# Replacements in a minibinder against an SH3-like domain-containing protein

The target is an SH3-like domain-containing protein from Rhodospirillales.

Target sequence: MRASSRLARLGLVVVALALGAWHAPKVGPGPGPGKGSATGWPVPRFESFRSREIYMRAGPGFQYPIIWVYHRLDLPVEVTGEFNVWRHVVAPDGGDGWVHEALLHGLRSFIVIGGRHTLRAGPHKDAAPVAYLDKGVIGVIRRCKAGAAWCQVEVDHRAGWLRRDQFWGSFAGEAIK

Starting binder sequence: MPPVDITASDDYGDSYFSSSSSSRSSSGRGYSSSDRVADALKEVSKALSAAKDPEDRELLLQDAKEFLRRQ

This is the structural model for those sequences.
């Protein structure tokens, strides 16, 4: 839930907690797109998990309950909010919550979605296959040209090309260097 | 050369994730304040190992200390 003011949001969260006693209350991401309040970096942006075990919490602090435990190193996540050292993130499964910034890093990764897809030797359908990637495979984005349908990626030390619509980890048309 | 097949880890079946609401322990006990402290300390240990800057470590320790004082 996006809000217009950080101070007003704390009051709104308290009211929401009182109204939703049968559901674990969650703190929303904050003011929305712009510069992150803690870093000055863009929000939203992609980062990835730095550990094989990541606690996602209902709010920005150790006092908030853990709502998800993720077990994928380098899983791409969309950072949608910042509060001090805490980051609100959206995971590929649609789960959202707060993760400590020290457990994220700027590695641009991707995850294969939709089904099994072919890693190719060039940026076109006719290029020779390099590998077949099952749904849920994670790799690193090497380069995407602005607006291009294919990105250069690396999976298990194999370089190749994958279509943007076959993975999650970048914004539509996003240039990645 | 034939292309290779690359699969996701089988540690978690078809799911990319596993999750639990408010508890890492499933021993039949409730989620106590000592469980919350243990989880926080485990998370702090991982974050300290990952932190590169002394300022990040200091902020992390401040957050953890404030949490522990309220327990």
């Amino acid at each position: 839930m996006r809000a217009s003011s950080r101070l007003a949001r704390l009051g709104l969260v308290v009211v929401a907690l009182a109204l939703g006693a049968w559901h674990a209350p969650k703190v929303g991401p904050g003011p929305g797109p712009g510069k992150g309040s803690a870093t000055g970096w863009p929000v939203p942006r992609f980062e990835s998990f730095r550990s094989r075990e990541i606690y996602m919490r209902a709010g920005p602090g150790f006092q908030y309950p853990i709502i998800w435990v993720y077990h994928r190193l380098d899983l791409p996540v969309e950072v949608t909010g910042e509060f001090n050292v805490w980051r609100h993130v959206v995971a590929p499964d649609g789960g959202d919550g707060w993760v400590h910034e020290a457990l994220l890093h700027g590695l641009r990764s991707f995850i294969v979605i939709g089904g099994r897809h072919t890693l190719r030797a060039g940026p076109h359908k006719d290029a020779a296959p390099v590998a077949y990637l099952d749904k849920g495979v994670i790799g690193v984005i090497r380069r995407c040209k602005a607006g291009a349908a294919w990105c250069q990626v690396e999976v298990d030390h194999r370089a190749g090309w994958l279509r943007r619509d076959q993975f999650w980890g970048s914004f539509a048309g996003e240039a990645i260097k | 050369m034939p292309p290779v097949d690359i699969t996701a880890s089988d540690d978690y079946g078809d799911s990319y994730f596993s999750s639990s609401s408010s508890s890492r322990s499933s021993s039949g006990r409730g989620y106590s304040s000592s469980d919350r402290v243990a989880d926080a300390l485990k998370e702090v240990s991982k974050a300290l190992s990952a932190a590169k800057d002394p300022e990040d470590r200091e902020l992390l320790l401040q957050d953890a200390k404030e949490f522990l004082r309220r327990q």

Every structure here, and every gain, loss or lack of change, is a computed estimate, not a measurement.

## S23T, R24Y and A40K

What happens when three replacements enter the starting design, the best design so far, at once? S23 and R24 lie in a binder loop. S23 has no lasting contact with the target, and R24 only grazes target I66. A40, on the binder's first helix, rests against target F62.

Result: The variant is disfavored by the calculation, and the starting design stays in place. The model gives no trustworthy pose, so new contacts cannot be read. One possible reason is that A40K puts a charge where a small nonpolar residue met an aromatic ring, but the three replacements are not separated.

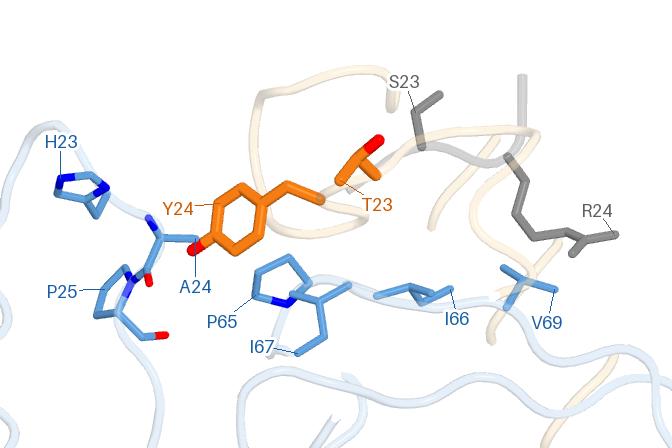
Replacements R24Y and S23T, with old side chains in gray, new ones in orange and target residues including P65, I66 and V69 in blue; the variant is laid onto the earlier design's pose. Only one of the repeated predictions is pictured each time, with dashes for its possible hydrogen bonds; some don't hold up in repeat predictions, and the text doesn't count them.

## S21I

Can a greasy side chain improve a loop position that has only slight contact? Binder S21 lightly meets target I66 and I67.

Result: The calculation sees almost no difference, so the replacement is not carried forward. I21 still makes only light contact, now with I66 and V69. Elsewhere, binder Y12 reaches R72 and Y31 reaches P65, while L60 lets go of F62. Isoleucine is more hydrophobic than serine, but it probably gains little here because it stays at the margin of the contact.

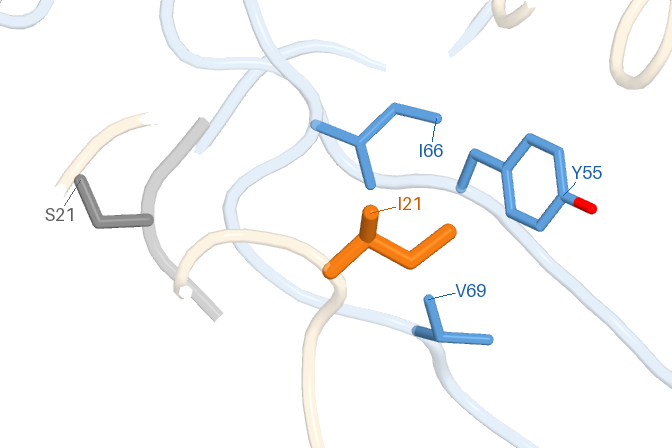
Replacement S21I near target Y55, I66 and V69, with the old binder laid onto the new pose.

## D63V

Does an acid facing an aromatic ring do better as a nonpolar residue? D63, on the binder's second helix, lies against target F62.

Result: The modelled interaction gets weaker, and D63 stays. No reliable pose emerges for V63. The listed contacts do not explain this, since valine might be expected to suit F62 at least as well as aspartate does.

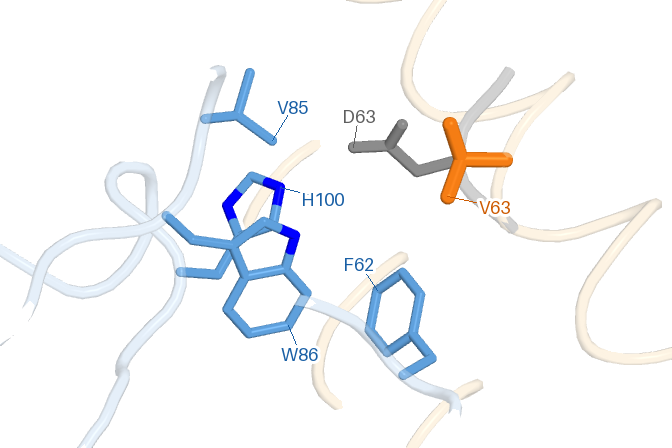
Replacement D63V near target F62, V85, W86 and H100, with the variant laid onto the earlier design's pose.

## F17Y, S19T and S22D

How does the binder's long loop respond to three replacements together? F17 sits against target Y70, P92 and D93. S19 touches W68, and S22 lightly meets P65 and I66.

Result: Predicted binding is about level with the best design so far, which remains unchanged. Y17 keeps only a slight contact with W68, and neither T19 nor D22 holds a steady one. Binder D63 gains a hydrogen bond to target W86 and A8 reaches V137, while Y12 loses H71. These gains may offset the losses, but the group does not show what each replacement contributes.

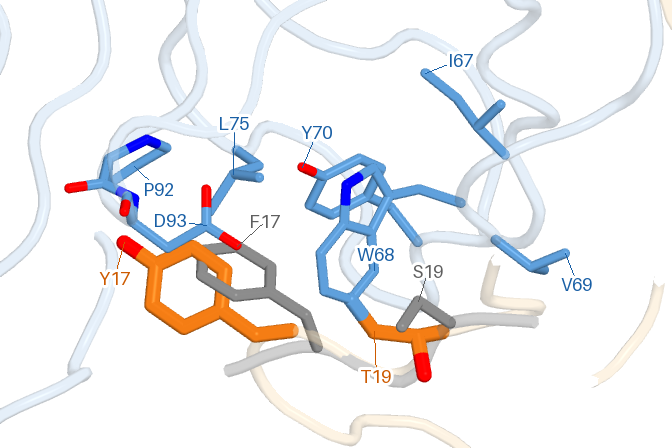
Replacements F17Y and S19T near target W68, Y70, P92 and D93.

## F67L

Is any large nonpolar side chain enough near the end of the second helix? Binder F67 lies against target F62 and Q63.

Result: The calculation disfavors leucine, and F67 is retained. There is no dependable pose from which to read L67's contacts. Leucine is hydrophobic but lacks an aromatic ring, so the likely loss is the ring's contact with F62.

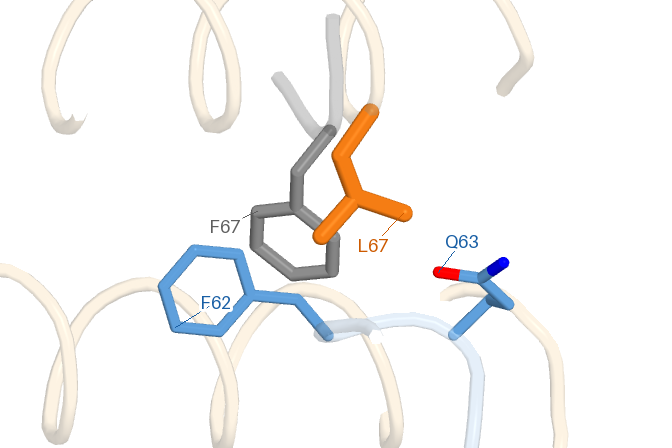
Replacement F67L near target F62 and Q63.

## I6V, F17L and E43R

What if a strand, a loop and a helix all change together? On the binder's first strand, I6 fits among target A131, L133, V137 and V155, while its backbone hydrogen-bonds with the backbones of Y132 and D134. F17 meets Y70, P92 and D93. E43, on the first helix, touches Y55 and F62 and forms a salt bridge with target R57.

Result: This variant falls behind in predicted binding, and none of its replacements is kept. The model offers no pose firm enough to interpret. E43R would set positive charge against positive R57, a plausible problem, although I6V and F17L may also contribute.

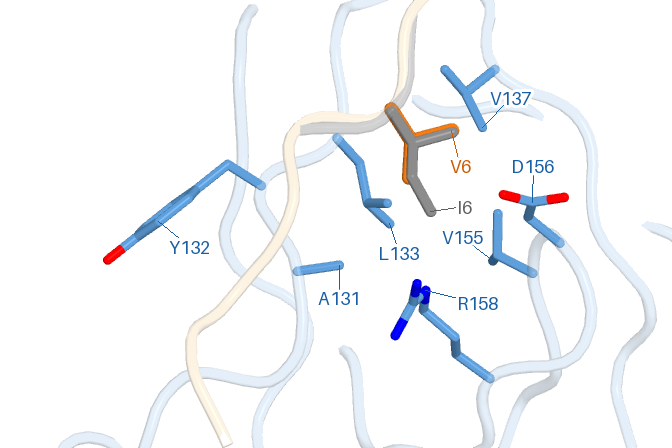
Replacement I6V near target A131, L133, V137 and V155.

## F17Y

Does tyrosine work in place of phenylalanine when it is the only replacement? In the best design so far, binder F17 lies in the loop against target Y70, P92 and D93.

Result: Neither residue is clearly preferred, so F17 stays. The pose shifts, and Y17 has no steady target contact. Y16 now touches V69 and K42 touches Y55, but Y12 loses H71 and Y16 loses I111. The rearranged neighbors may make up for the lost contact at position 17.

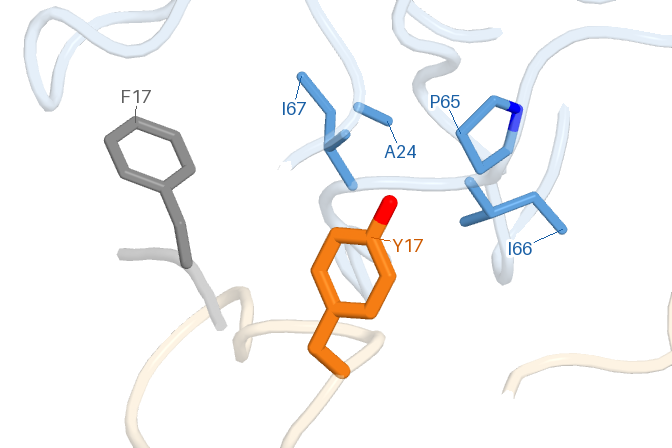
Replacement F17Y near target A24, P65, I66 and I67, with the old binder laid onto the new pose.

## E43Q, V44I and A50G

Can the first helix take three modest changes in size or charge? Binder E43 pairs with target R57 and touches Y55 and F62. V44 also meets F62, and A50 lies against R50.

Result: The modelled interaction gets weaker, leaving the best design so far as it was. No new contacts can be trusted. E43Q removes the negative charge that pairs with R57, which may matter, but V44I and A50G were made at the same time.

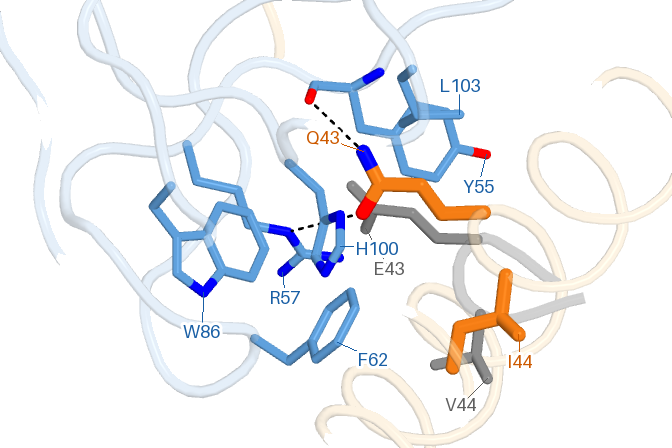
Replacements E43Q and V44I near target Y55, R57, F62 and L103.

## A8W

Would a much larger side chain help at a loop position beside the target? Binder A8 touches only target G136.

Result: Tryptophan brings no clear change in predicted binding, and A8 remains. W8 touches R72, G136 and V137, and K42 adds contact and a hydrogen bond with Y55. Meanwhile, both L60 and D63 lose F62. The wider local contact is probably balanced by those losses on the second helix.

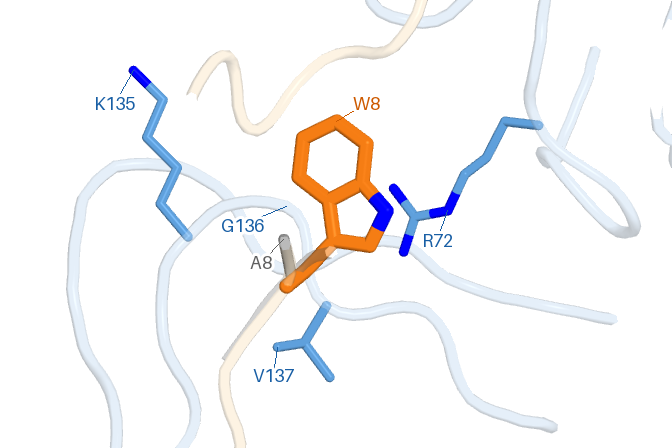
Replacement A8W near target R72, K135, G136 and V137.

## E43N

Does a shorter, uncharged polar side chain serve at position 43? Binder E43 forms a salt bridge with target R57 and lies against Y55 and F62.

Result: Asparagine is disfavored by the calculation, so the glutamate is kept. The pose is too uncertain to assign contacts to N43. As the only replacement, it points to the loss of negative charge opposite R57, though the side chain is also shorter.

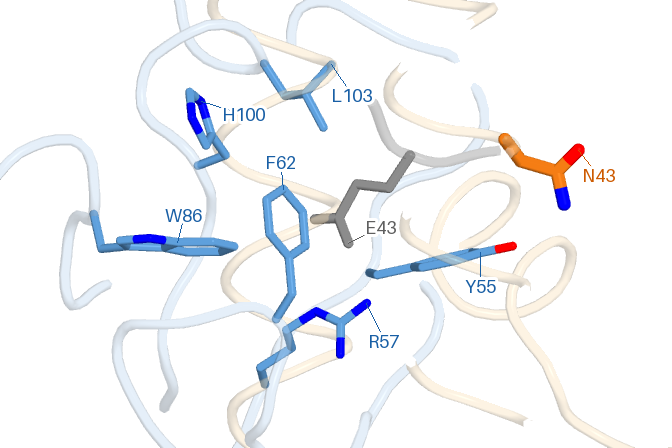
Replacement E43N near target Y55, R57, F62 and L103, with the variant laid onto the earlier design's pose.

## A40M, K42Y and D63W

What do three bulkier side chains do across the two helices? Binder A40 and D63 both rest against target F62, while K42 forms a salt bridge with E53.

Result: Predicted binding is worse, and all three original residues stay. The model does not settle on a pose that can be relied on. K42Y gives up a positive charge opposite acidic E53, one possible cost, but the group cannot show which replacement is responsible.

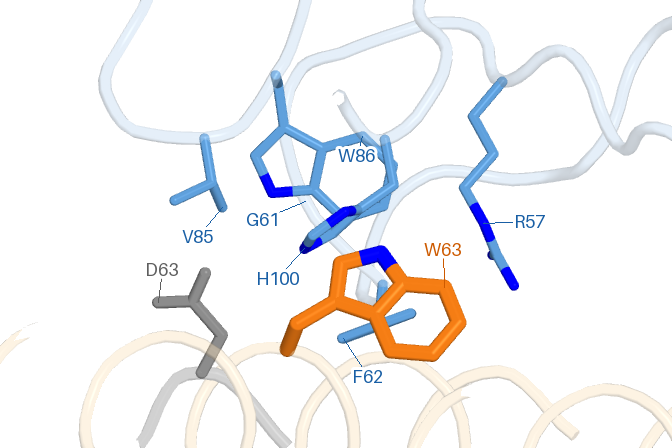
Replacement D63W near target R57, F62, V85 and W86, with the variant laid onto the earlier design's pose.

## A50F

Can a large aromatic ring make more of the far end of the first helix? Binder A50 touches only target R50.

Result: The variant is strongly favored by the calculation and becomes the best design so far. F50 keeps R50 and adds S51 and L103. Nearby, K46 also gains S51 and L103, and A8 reaches V137. The likely reason is the added hydrophobic surface, which meets L103 where alanine did not.

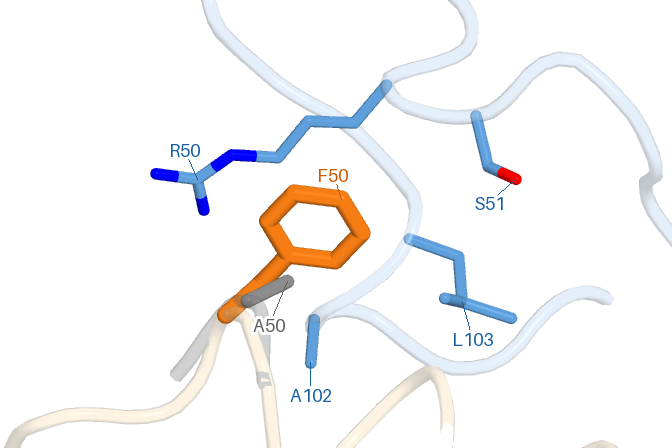
Replacement A50F near target R50, S51, A102 and L103.

## E43Q

With F50 in place, can position 43 give up its charge but keep its length? Binder E43 still pairs with target R57 and touches Y55 and F62.

Result: The modelled interaction gets much weaker, and E43 stays. Q43 yields no reliable pose. Glutamine is close to glutamate in size, so the missing negative charge is the likeliest cause.

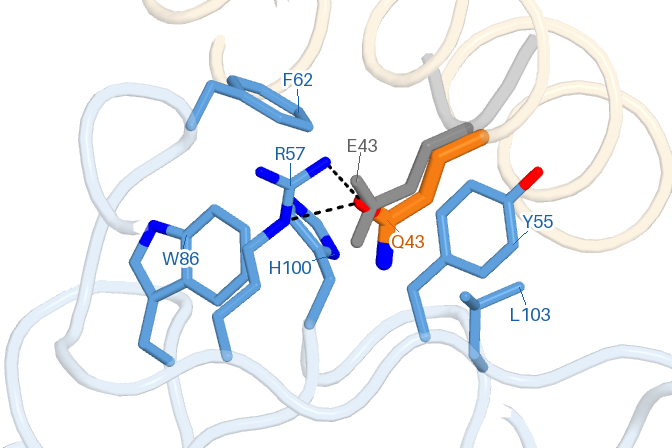
Replacement E43Q near target Y55, R57, F62 and W86.

## E43N, F50Y and D63Y

How does the best design so far respond when its new phenylalanine gains a hydroxyl and two acids are replaced? Binder E43 pairs with target R57, F50 covers R50, S51 and L103, and D63 lies against F62.

Result: The calculation disfavors this variant by a large margin, and nothing carries forward. Again, no pose is firm enough to read. Losing the charge at position 43 probably contributes, but the separate effects of F50Y and D63Y remain unknown.

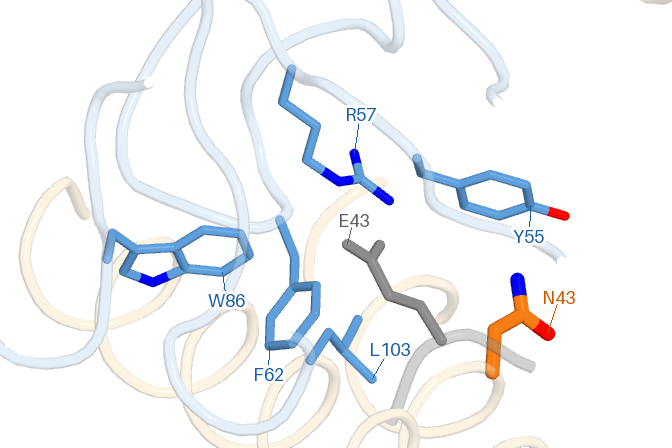
Replacement E43N near target Y55, R57, F62 and W86, with the variant laid onto the earlier design's pose.

## D11E, S19V and D63V

Can a longer acid and two valines add useful contact? Binder D11 just reaches target R72 from its loop, S19 meets W68, and D63 touches F62.

Result: Predicted binding drops, and the best design so far is unchanged. Here a pose can be read: V19 touches both W68 and Y70, V63 keeps F62, and E11 has no steady contact. Elsewhere, Y16 loses I111 and A47 loses L103. Those losses may outweigh V19's gain, but no single replacement can be blamed.

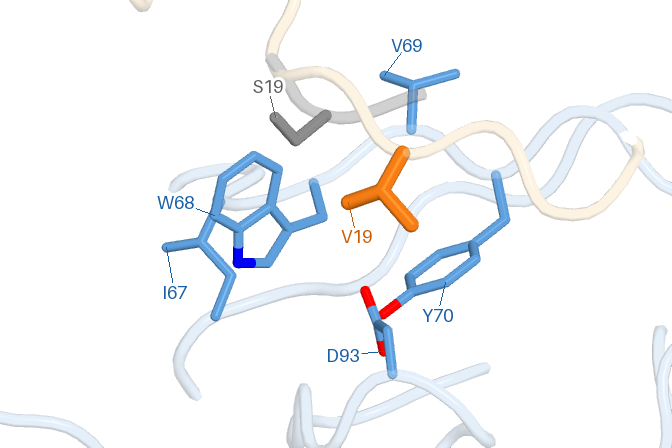
Replacement S19V near target I67, W68, V69 and Y70.

## S20P, K46T and A47I

What if a loop serine becomes proline while two neighboring helix residues also change? Binder S20 touches target V69. K46 forms a salt bridge with E53 and also meets S51 and L103, while A47 touches L103.

Result: The calculation favors the trio, which becomes the best design so far. P20 moves to I66, T46 keeps only L103, and I47 spans F62, H100 and L103. Y16 gains hydrogen bonds with H71 and D93, while S19 loses W68, A40 loses F62 and L59 loses V85. I47's larger hydrophobic surface plausibly helps offset the lost salt bridge, but the trio's benefit cannot be divided.

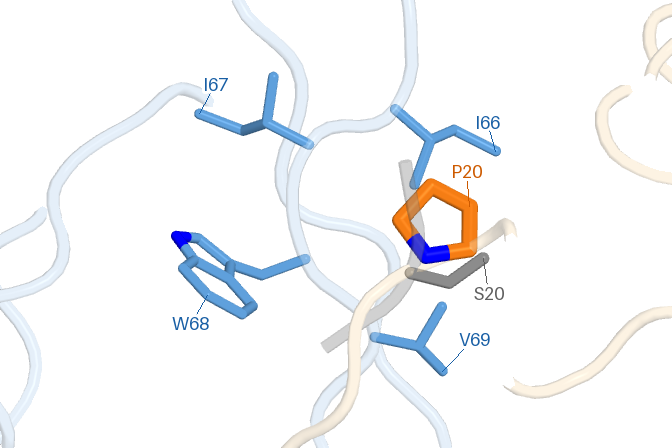
Replacement S20P near target I66, I67, W68 and V69.

## F17Y, with the new loop and helix residues

Does tyrosine behave differently at position 17 in this design? Binder F17 now lies against target W68, Y70 and D93.

Result: Predicted binding is essentially unchanged, so phenylalanine stays. Y17 touches the same three residues. Both side chains are aromatic, which probably explains why they are interchangeable here.

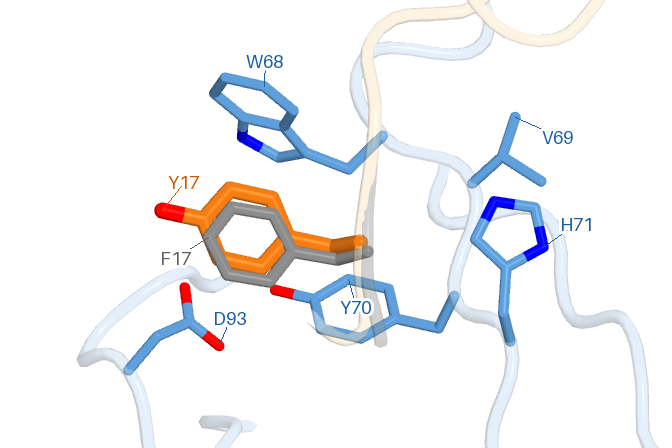
Replacement F17Y near target W68, Y70, H71 and D93.

## The final design

Which design ranks best overall? It is the starting binder with S20P, K46T, A47I and A50F, and it is predicted to be far better than the start.

Final binder sequence: MPPVDITASDDYGDSYFSSPSSSRSSSGRGYSSSDRVADALKEVSTILSFAKDPEDRELLLQDAKEFLRRQ

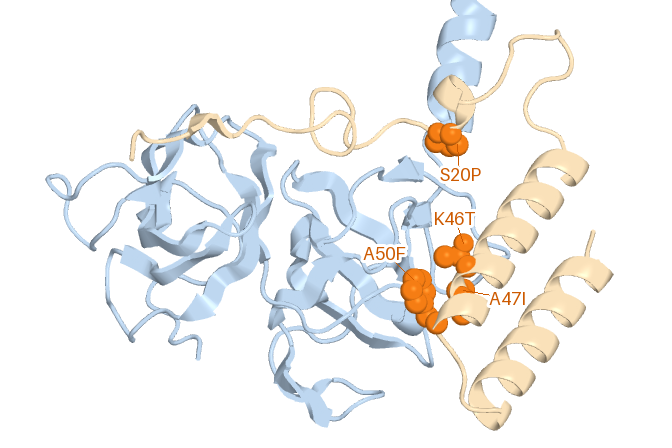
The whole final complex, with the target in pale blue, the binder in pale orange and the side chains that differ from the start as orange spheres.

## What this target wants from a binder

Which features do the predictions favor? The clearest is a negative charge at binder position 43, opposite target R57. Glutamine and asparagine each fail as single replacements, and every group that removes E43 also ranks worse.

Near target L103, the first helix favors hydrophobic surface. Phenylalanine at position 50 brings a large predicted gain by itself. Isoleucine at 47 fits the same pattern, but its support comes only from a group that also includes S20P and K46T.

Around target F62, the second helix favors phenylalanine at 67 over leucine. Aspartate at 63 is also best kept: valine fails there alone, and the groups that replace it do no better, though the contacts do not say why.

On the first strand, I6 fills a nonpolar site, and the backbones of V4 and I6 pair with the target strand around V130 and Y132. Keeping this arrangement is sensible, although I6V was tried only in a group. K42 is likewise worth keeping opposite E53, with the same doubt about K42Y.

The loop is more forgiving. Phenylalanine and tyrosine rank alike at 17, while S21I and A8W bring no clear benefit. Extra size or contact is therefore not enough by itself. The main things to avoid are losing the acid at 43 and giving up the aromatic ring at 67.